# Editing a minibinder against an Enterocloster VRR-NUC domain protein

Target, a VRR-NUC domain-containing protein from Enterocloster: MKIDYKRYSSYEQAVDGVQKQFPGLTRTEAARKLYDAVPLERTLQDRIMKWIKQEYPQAFVWKATAGAYSRCGIPDICCIVDGQFYGFEVKRPFWGKASKVQIKTMEQIRAAGGVAGLVSYPEDVKRMIMEGSKVIR

Starting binder, 70 residues: SRAEHVRRARRELRRALKLFEGEAAERVVTAFPIIVLLFYGDSDEDDEDVDRAFSALMERFFAYLERLAQ

The site combined a largely hydrophobic strand surface (target Phe60, Trp62, Ile80 and Phe85), a helix bearing Gln108, Ile109 and Ala112, and loops around Tyr69 and Gly83. The binder lay against it with its second and third helices. All structures and binding effects here came from computation, with nothing measured. Each variant was compared with the baseline, the best design up to that point.

## 1. Arg27Lys/Thr30Ser

The predicted effect of Arg27Lys/Thr30Ser on binding was neutral. In the binder's second helix, Arg27 had packed against target Gly83, whereas lysine only grazed Asp82 and Gly83. Residue 30 brushed Gly83 as either threonine or serine. Both swaps conserved the chemistry of light contacts, and the starting design remained the baseline.

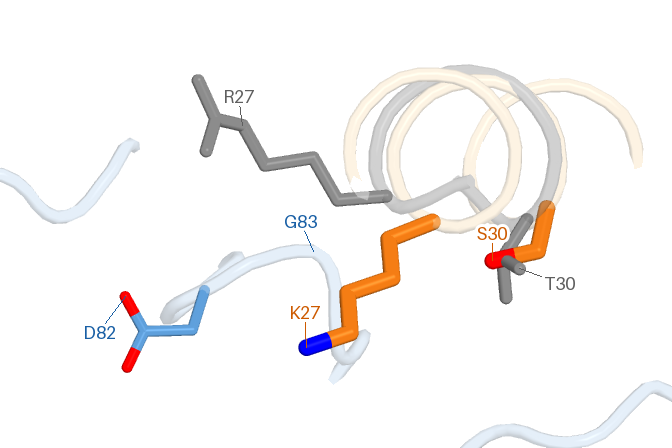
Arg27Lys/Thr30Ser near target Asp82 and Gly83, with old side chains in gray, new ones in orange and target residues in blue. Here and below, any dashes link polar atoms that lie close in one sampled model; the text counts only contacts that most of the models share.

## 2. Asp49Ala/Leu57Phe/Arg60Lys

With Asp49Ala/Leu57Phe/Arg60Lys, binding was expected to stay level with the baseline. In the third helix, Ala49 packed on target Tyr69, where aspartate had only brushed Ala68, and Phe57 kept leucine's partners, Phe60 and Trp62. Lys60 largely lost arginine's packing on target Phe60, and binder Asp47 lost its salt bridge to Arg71. Gains and losses may have canceled, and the edits were not kept.

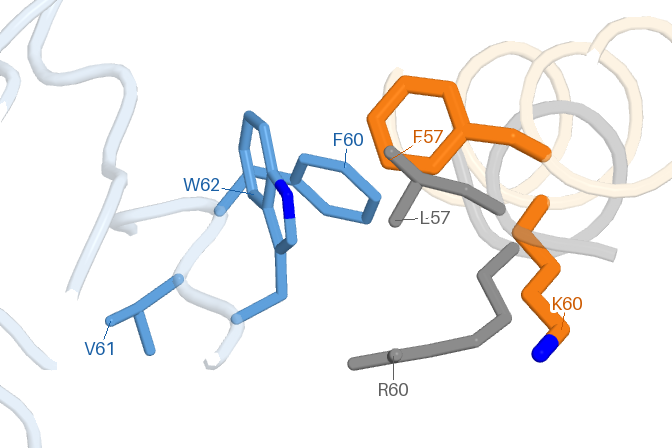
Leu57Phe and Arg60Lys with target Phe60, Val61 and Trp62.

## 3. Ser1Gly/Thr30Ser/Phe39His

One would expect Ser1Gly/Thr30Ser/Phe39His to bind more tightly than the baseline. Phe39, late in the second helix, had hardly touched target Cys72. His39 packed on Tyr69, and its backbone hydrogen-bonded to that of Ser70. Residue 1 made no steady contact and residue 30 still brushed Gly83, so histidine was the likeliest contributor, though it was not tested alone. All three edits were carried forward.

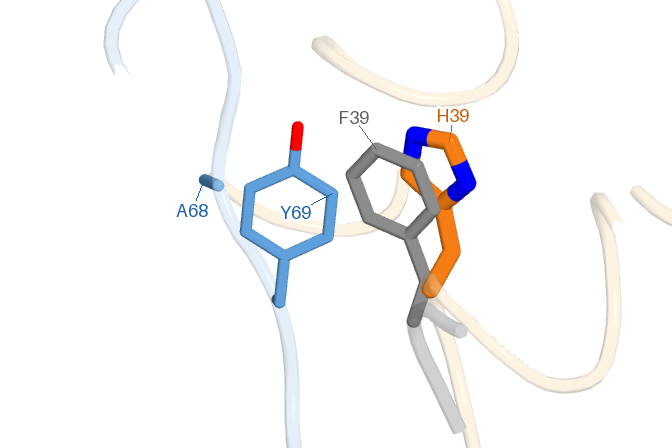
Phe39His beside target Ala68 and Tyr69.

## 4. His39Phe/Leu57Val

Put simply, His39Phe/Leu57Val was predicted to make the binder stick less tightly. Phenylalanine packed on target Tyr69 and Ile74, but the backbone bond to Ser70 disappeared. The shorter Val57 kept Trp62 and traded Phe60 for Tyr69. Either loss could have mattered, and new salt bridges from binder Asp47 and Asp49 to target Arg71 did not compensate.

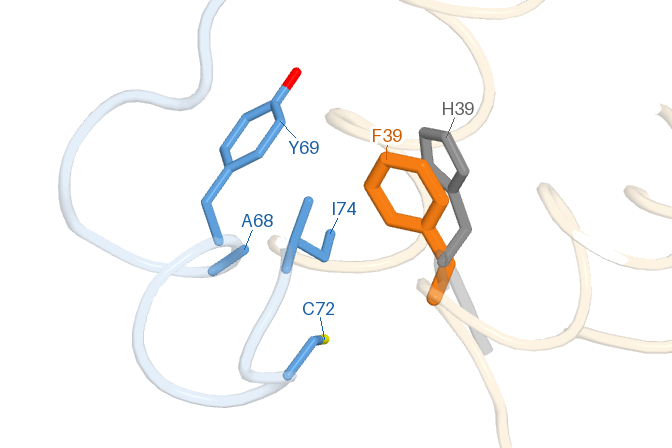
His39Phe with target Ala68, Tyr69, Cys72 and Ile74.

## 5. Gly41Arg/Leu57Glu

After Gly41Arg/Leu57Glu, the binder showed a large loss in predicted affinity. No reliable pose emerged, so only the old contacts offered clues. Loop residue Gly41 had sat by target Arg71, where another arginine could bring crowding and repulsion. Glu57 would put a carboxylate against target Phe60 and Trp62, a surface better suited to leucine.

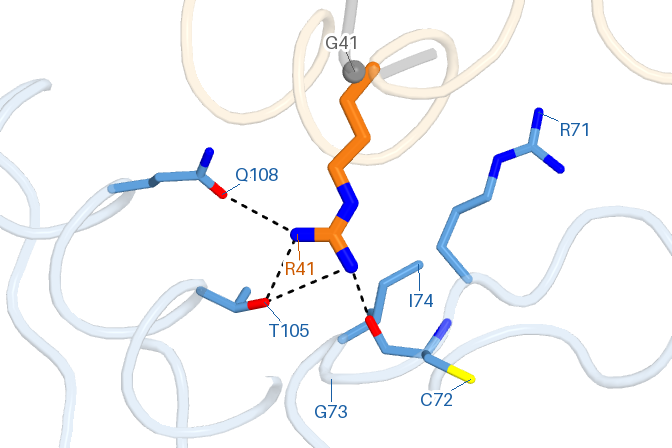
Gly41Arg with target Arg71, Cys72, Ile74 and nearby residues.

## 6. Arg27Met/Leu37Tyr/Leu38Arg

The computed effect of Arg27Met/Leu37Tyr/Leu38Arg was severely detrimental, and the binder could not be placed with confidence. In this baseline Arg27 hydrogen-bonded to the backbone of target Asp82, which methionine's side chain cannot do. Leu37 had rested on Gln108, and Leu38 among Ile74, Phe85 and Ile109. Burying arginine in that hydrophobic cluster was the most obvious suspect.

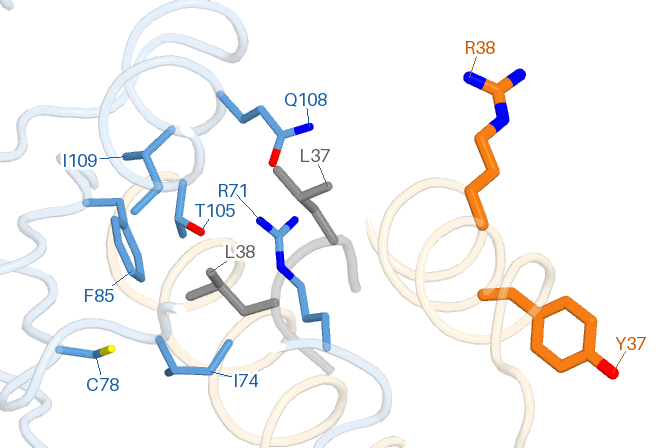
Leu38Arg and Leu37Tyr laid onto the earlier design's pose, with target Ile74, Phe85, Gln108 and Ile109.

## 7. Glu23Thr/Ile34Leu

Once Glu23Thr/Ile34Leu was introduced, binding was expected to decrease. In the second helix, Thr23 gave up a faint contact with target Arg137, while Leu34 kept isoleucine's partners, Phe85, Ile109 and Ala112. Farther along, binder His39 gained a hydrogen bond to Tyr69 but lost its backbone pairing with Ser70. Leucine's different branching may have altered how the helix sat.

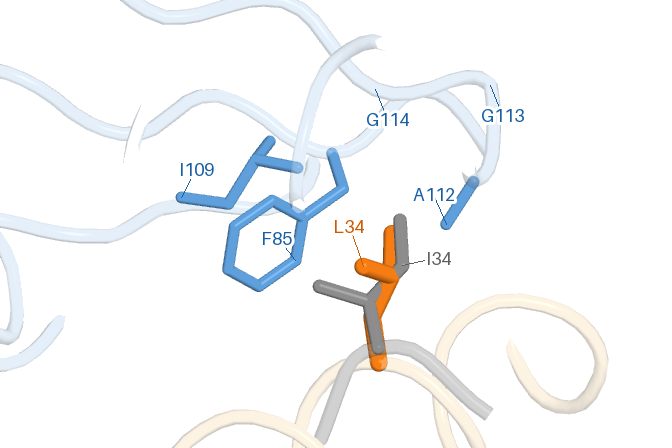
Ile34Leu against target Phe85, Ile109 and Ala112.

## 8. Leu38Met/Ser43Tyr

One would expect Leu38Met/Ser43Tyr to bind far more weakly, and its position on the target was uncertain. Methionine is hydrophobic, but longer and more flexible than the leucine that had fitted against target Ile74, Phe85 and Ile109. Tyr43 added a bulky ring to a binder loop that had just brushed Ser70. Either could have spoiled the fit.

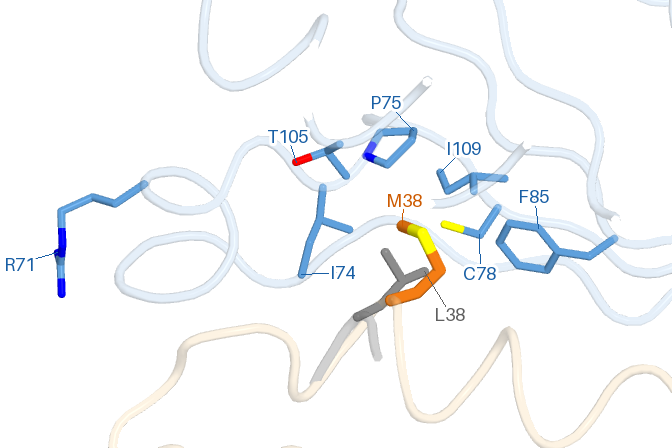
Leu38Met among target Ile74, Phe85, Ile109 and their neighbors.

## 9. Arg27Ser/Leu37Asn/Leu57Gln

Arg27Ser/Leu37Asn/Leu57Gln was predicted to make the binder stick much less tightly, with no dependable pose. Serine probably lacked the reach for arginine's bond to target Asp82. Polar amides replaced the leucines that had covered target Gln108 and the Phe60/Trp62 pair. Both binding helices thus lost nonpolar surface, and blame could not be divided.

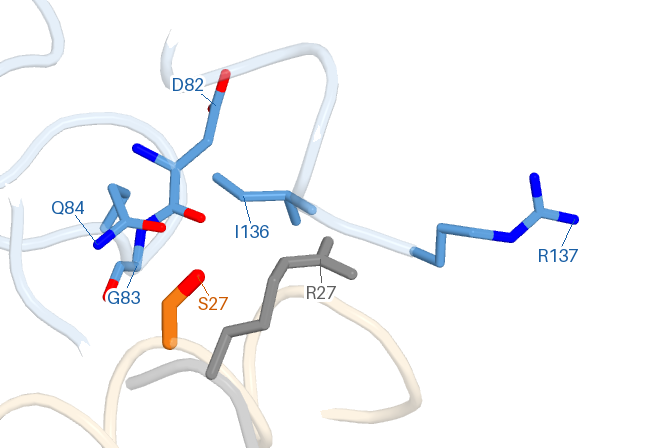
Arg27Ser laid onto the earlier design's pose, near target Asp82, Gly83 and Ile136.

## 10. Arg27Gly/Phe61Met/Tyr64Pro

After Arg27Gly/Phe61Met/Tyr64Pro, modelled affinity fell steeply and no convincing complex formed. Binder Phe61 had packed on target Phe60 and Ile80. Tyr64 had covered Gln58, Ala59 and Phe60 while hydrogen-bonding to the Gln58 backbone. Both rings went, along with arginine's bond to Asp82, and proline probably distorted the third helix as well.

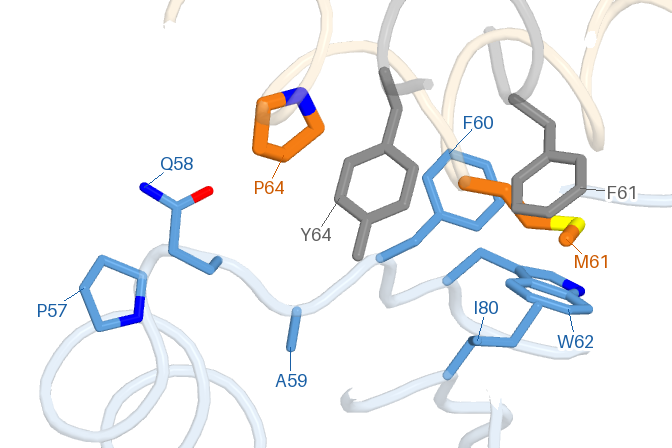
Tyr64Pro and Phe61Met laid onto the earlier design's pose, with target Gln58, Ala59, Phe60 and Ile80.

## 11. Leu38Ile/His39Ser/Phe61Ile

The predicted effect of Leu38Ile/His39Ser/Phe61Ile was strongly detrimental, again without a trustworthy pose. Ile38 presented a differently branched shape to target Ile74, Phe85 and Ile109. Ser39 had no ring to lay on Tyr69, and Ile61 offered less surface to Phe60 and Ile80. Preserving hydrophobicity at binder positions 38 and 61 was not enough in this combination.

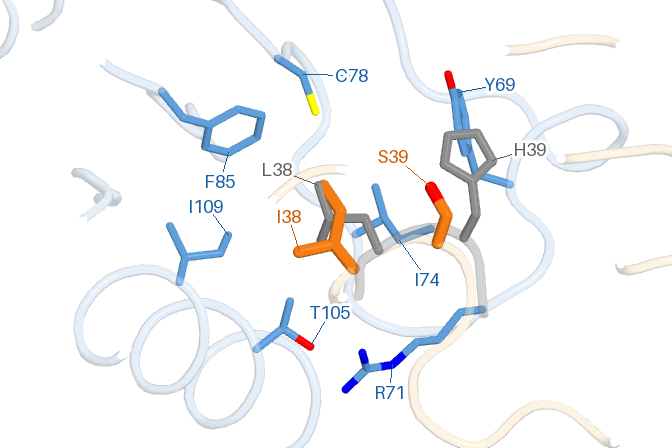
Leu38Ile and His39Ser with target Tyr69, Ile74, Phe85 and Ile109.

## 12. Tyr40Phe/Leu68Gln

With Tyr40Phe/Leu68Gln, binding was expected to fall below the baseline. Removing the hydroxyl of binder Tyr40 ended a light contact with target Ser70, and neighboring His39 lost its backbone bond there. Near the end of the third helix, Gln68 hydrogen-bonded to target Gln58 in place of leucine's packing. An exposed hydrogen bond competes with water, so it may have repaid little.

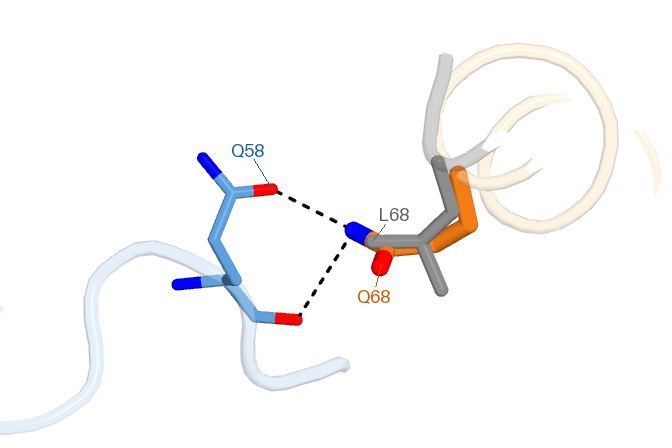
Leu68Gln beside target Gln58.

## 13. Ile34Val/Tyr64Phe

One would expect Ile34Val/Tyr64Phe to bind more weakly than the baseline. Val34 still met target Phe85, Ile109 and Ala112, though with one carbon fewer. Phe64 kept its packing on Gln58, Ala59 and Phe60 but could not hydrogen-bond to the Gln58 backbone. Looser filling, the missing hydroxyl or both could explain the decline.

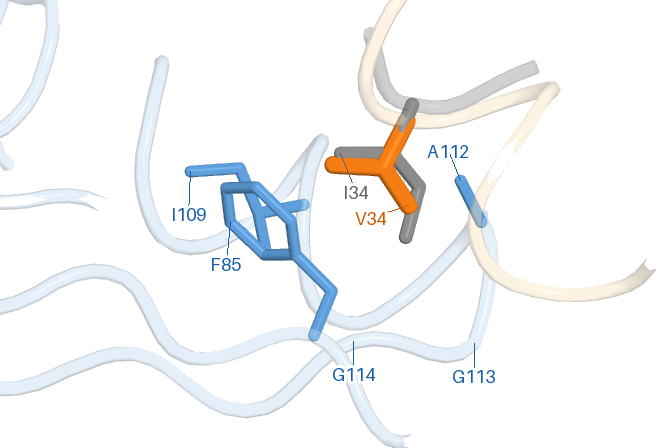
Ile34Val against target Phe85, Ile109 and Ala112.

## 14. Leu38Gln/Arg60Glu

Put simply, Leu38Gln/Arg60Glu left the modelled binder sticking far less tightly. The pose shifted: Gln38 left target Ile74, Phe85 and Ile109 and only grazed Gln108, while binder Ile34 lost Phe85 and Ile109. Glu60 lost arginine's hydrogen bond to the target Val61 backbone and most of its packing on Phe60. The polar amide at 38 seemed unable to anchor the second helix.

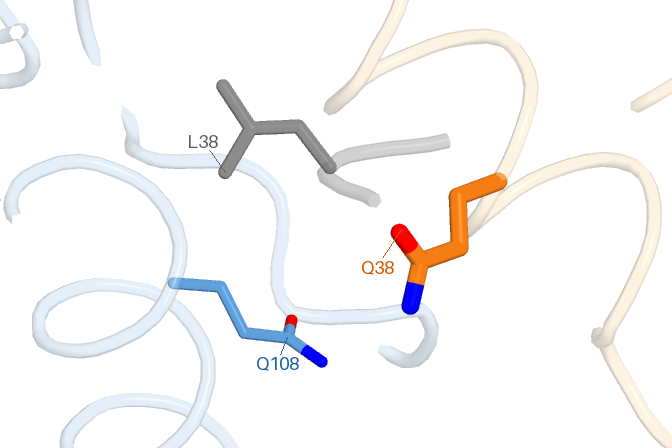
Leu38Gln near target Gln108, with the old binder laid onto the new pose.

## 15. Glu23Ala/Arg60Glu

After Glu23Ala/Arg60Glu, the binder showed a loss in predicted affinity. Ala23 dropped the faint contact with target Arg137. Glu60 packed on target Phe60, but a carboxylate cannot donate arginine's hydrogen bond to the Val61 backbone. The loss was milder than with Leu38Gln/Arg60Glu, suggesting that Leu38Gln had caused much of that damage.

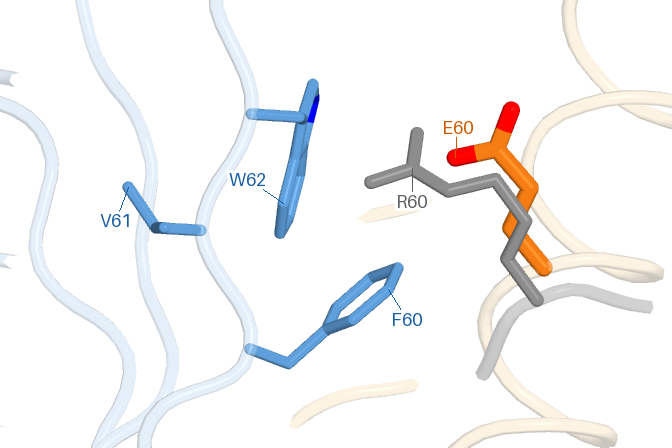
Arg60Glu with target Phe60, Val61 and Trp62.

## 16. Leu13Phe/Lys18Arg

The computed effect of Leu13Phe/Lys18Arg was favorable. Both positions lay in the binder's first helix, with no steady target contact before or after. Elsewhere, binder Ser30 gained packing on target Gly113 and His39 another hydrogen bond to Ser70, while Tyr64 gained Ile80 and lost its bond to Gln58. The edits may have adjusted the packing between the binder's helices, but the contacts gave no direct explanation. Both were carried forward.

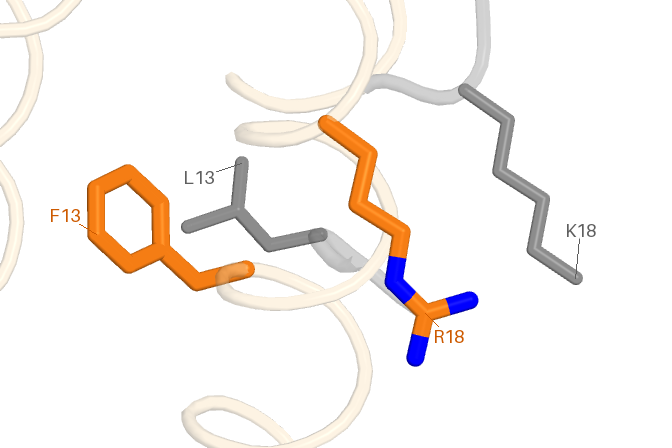
Leu13Phe and Lys18Arg, with no target residue close enough to be drawn.

## 17. Arg27Lys/Ser43Thr

With Arg27Lys/Ser43Thr, binding was expected to decrease from the new baseline. Lys27 merely skimmed target Asp82, Gly83, Gln84 and Ser133, losing arginine's hydrogen bond to the Asp82 backbone. Thr43 brushed Ser70 as serine had. Lysine had been tolerated in the first variant, perhaps because the starting design had no such bond to lose.

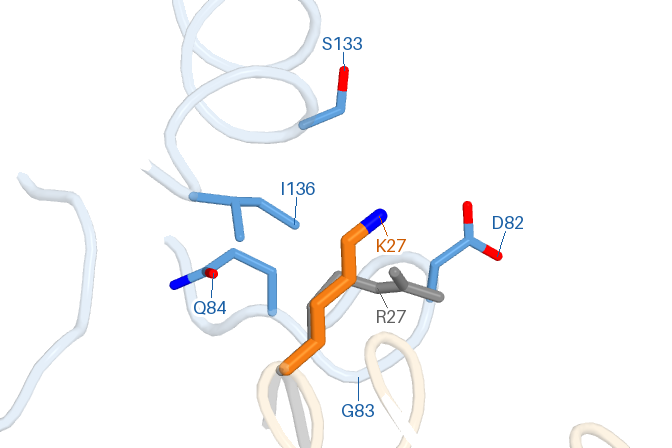
Arg27Lys with target Asp82, Gly83, Gln84, Ser133 and Ile136.

## 18. Glu26Arg/Arg27Lys/Leu57Phe

One would expect Glu26Arg/Arg27Lys/Leu57Phe to bind much more weakly. Binder residue 26 made no steady contact in either form, and Phe57 retained target Phe60 and Trp62. Lys27 packed on Gly83 without bonding to Asp82. Binder Tyr64 also lost the hydrogen bonds it made in this baseline to the Asp82 and Gly83 backbone, so both helices appeared to loosen their hold on that loop.

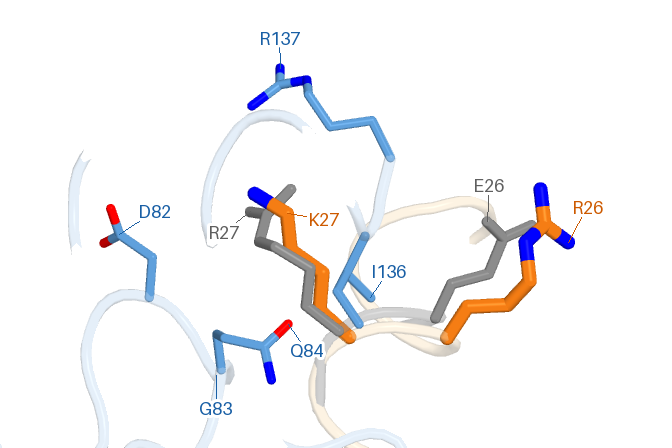
Arg27Lys and Glu26Arg near target Asp82, Gly83, Gln84, Ile136 and Arg137.

## 19. Arg27Lys/Leu57Phe

Arg27Lys/Leu57Phe was predicted to make the binder stick far less tightly, so the previous drop had not required Glu26Arg. Lys27 packed on target Gln84 and again missed the Asp82 bond, while Phe57 kept Phe60 and Trp62. The larger fall than with Arg27Lys/Ser43Thr hinted that phenylalanine added a cost. Its contacts did not show why, and it had been tolerated in the second variant, on an earlier baseline.

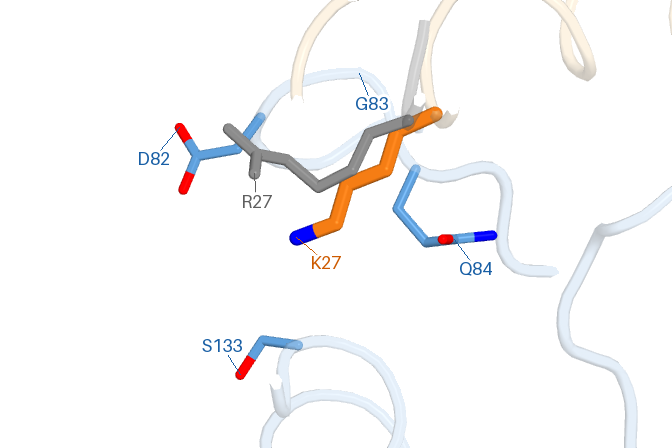
Arg27Lys with target Asp82, Gly83, Gln84 and Ser133.

## The final design

The best design was variant 16, carrying Ser1Gly/Leu13Phe/Lys18Arg/Thr30Ser/Phe39His. Its predicted binding was far better than the starting design's, and its interface was modelled with confidence.

Final binder: GRAEHVRRARREFRRALRLFEGEAAERVVSAFPIIVLLHYGDSDEDDEDVDRAFSALMERFFAYLERLAQ

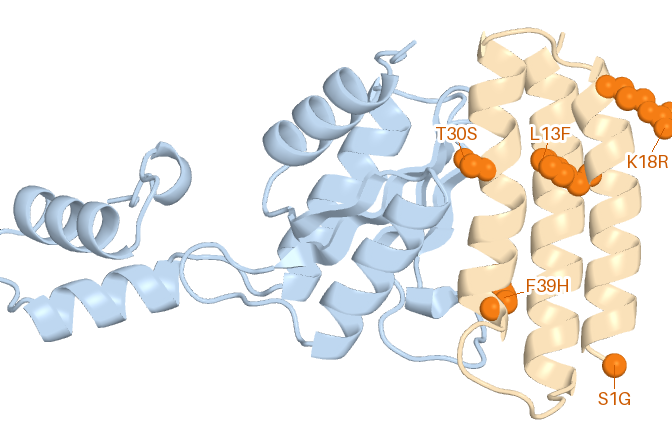
The whole final complex, with the target in pale blue, the binder in pale orange and side chains that differ from the start as orange spheres.

## What this target wants from a binder

The predictions favored two closely fitted hydrophobic patches, although edits always came in groups and preferences at single positions remain inferences. On the binder's second helix, Ile34 and Leu38 covered target Phe85 and Ile109, with Leu37 alongside on Gln108. On the third, Leu57, Phe61 and Tyr64 covered the strand surface of target Phe60, Trp62 and Ile80. Shape seemed to matter as well as hydrophobicity, since even variants with conservative swaps at 34 or 38 fared worse.

Around these patches, the predictions favored hydrogen bonds to the target's backbone: a long arginine at binder position 27 reaching Asp82, a tyrosine at 64 reaching Asp82 and Gly83, and a histidine at 39 lying on Tyr69 with its main chain paired to Ser70. Arginine was preferred to glutamate at binder position 60, beside target Phe60. Phe13 and Arg18 helped as a pair without steadily touching the target.

The predictions argued against polar or charged side chains at binder positions 38 and 57, proline within the third helix, and replacing Arg27 once its hydrogen bond had formed.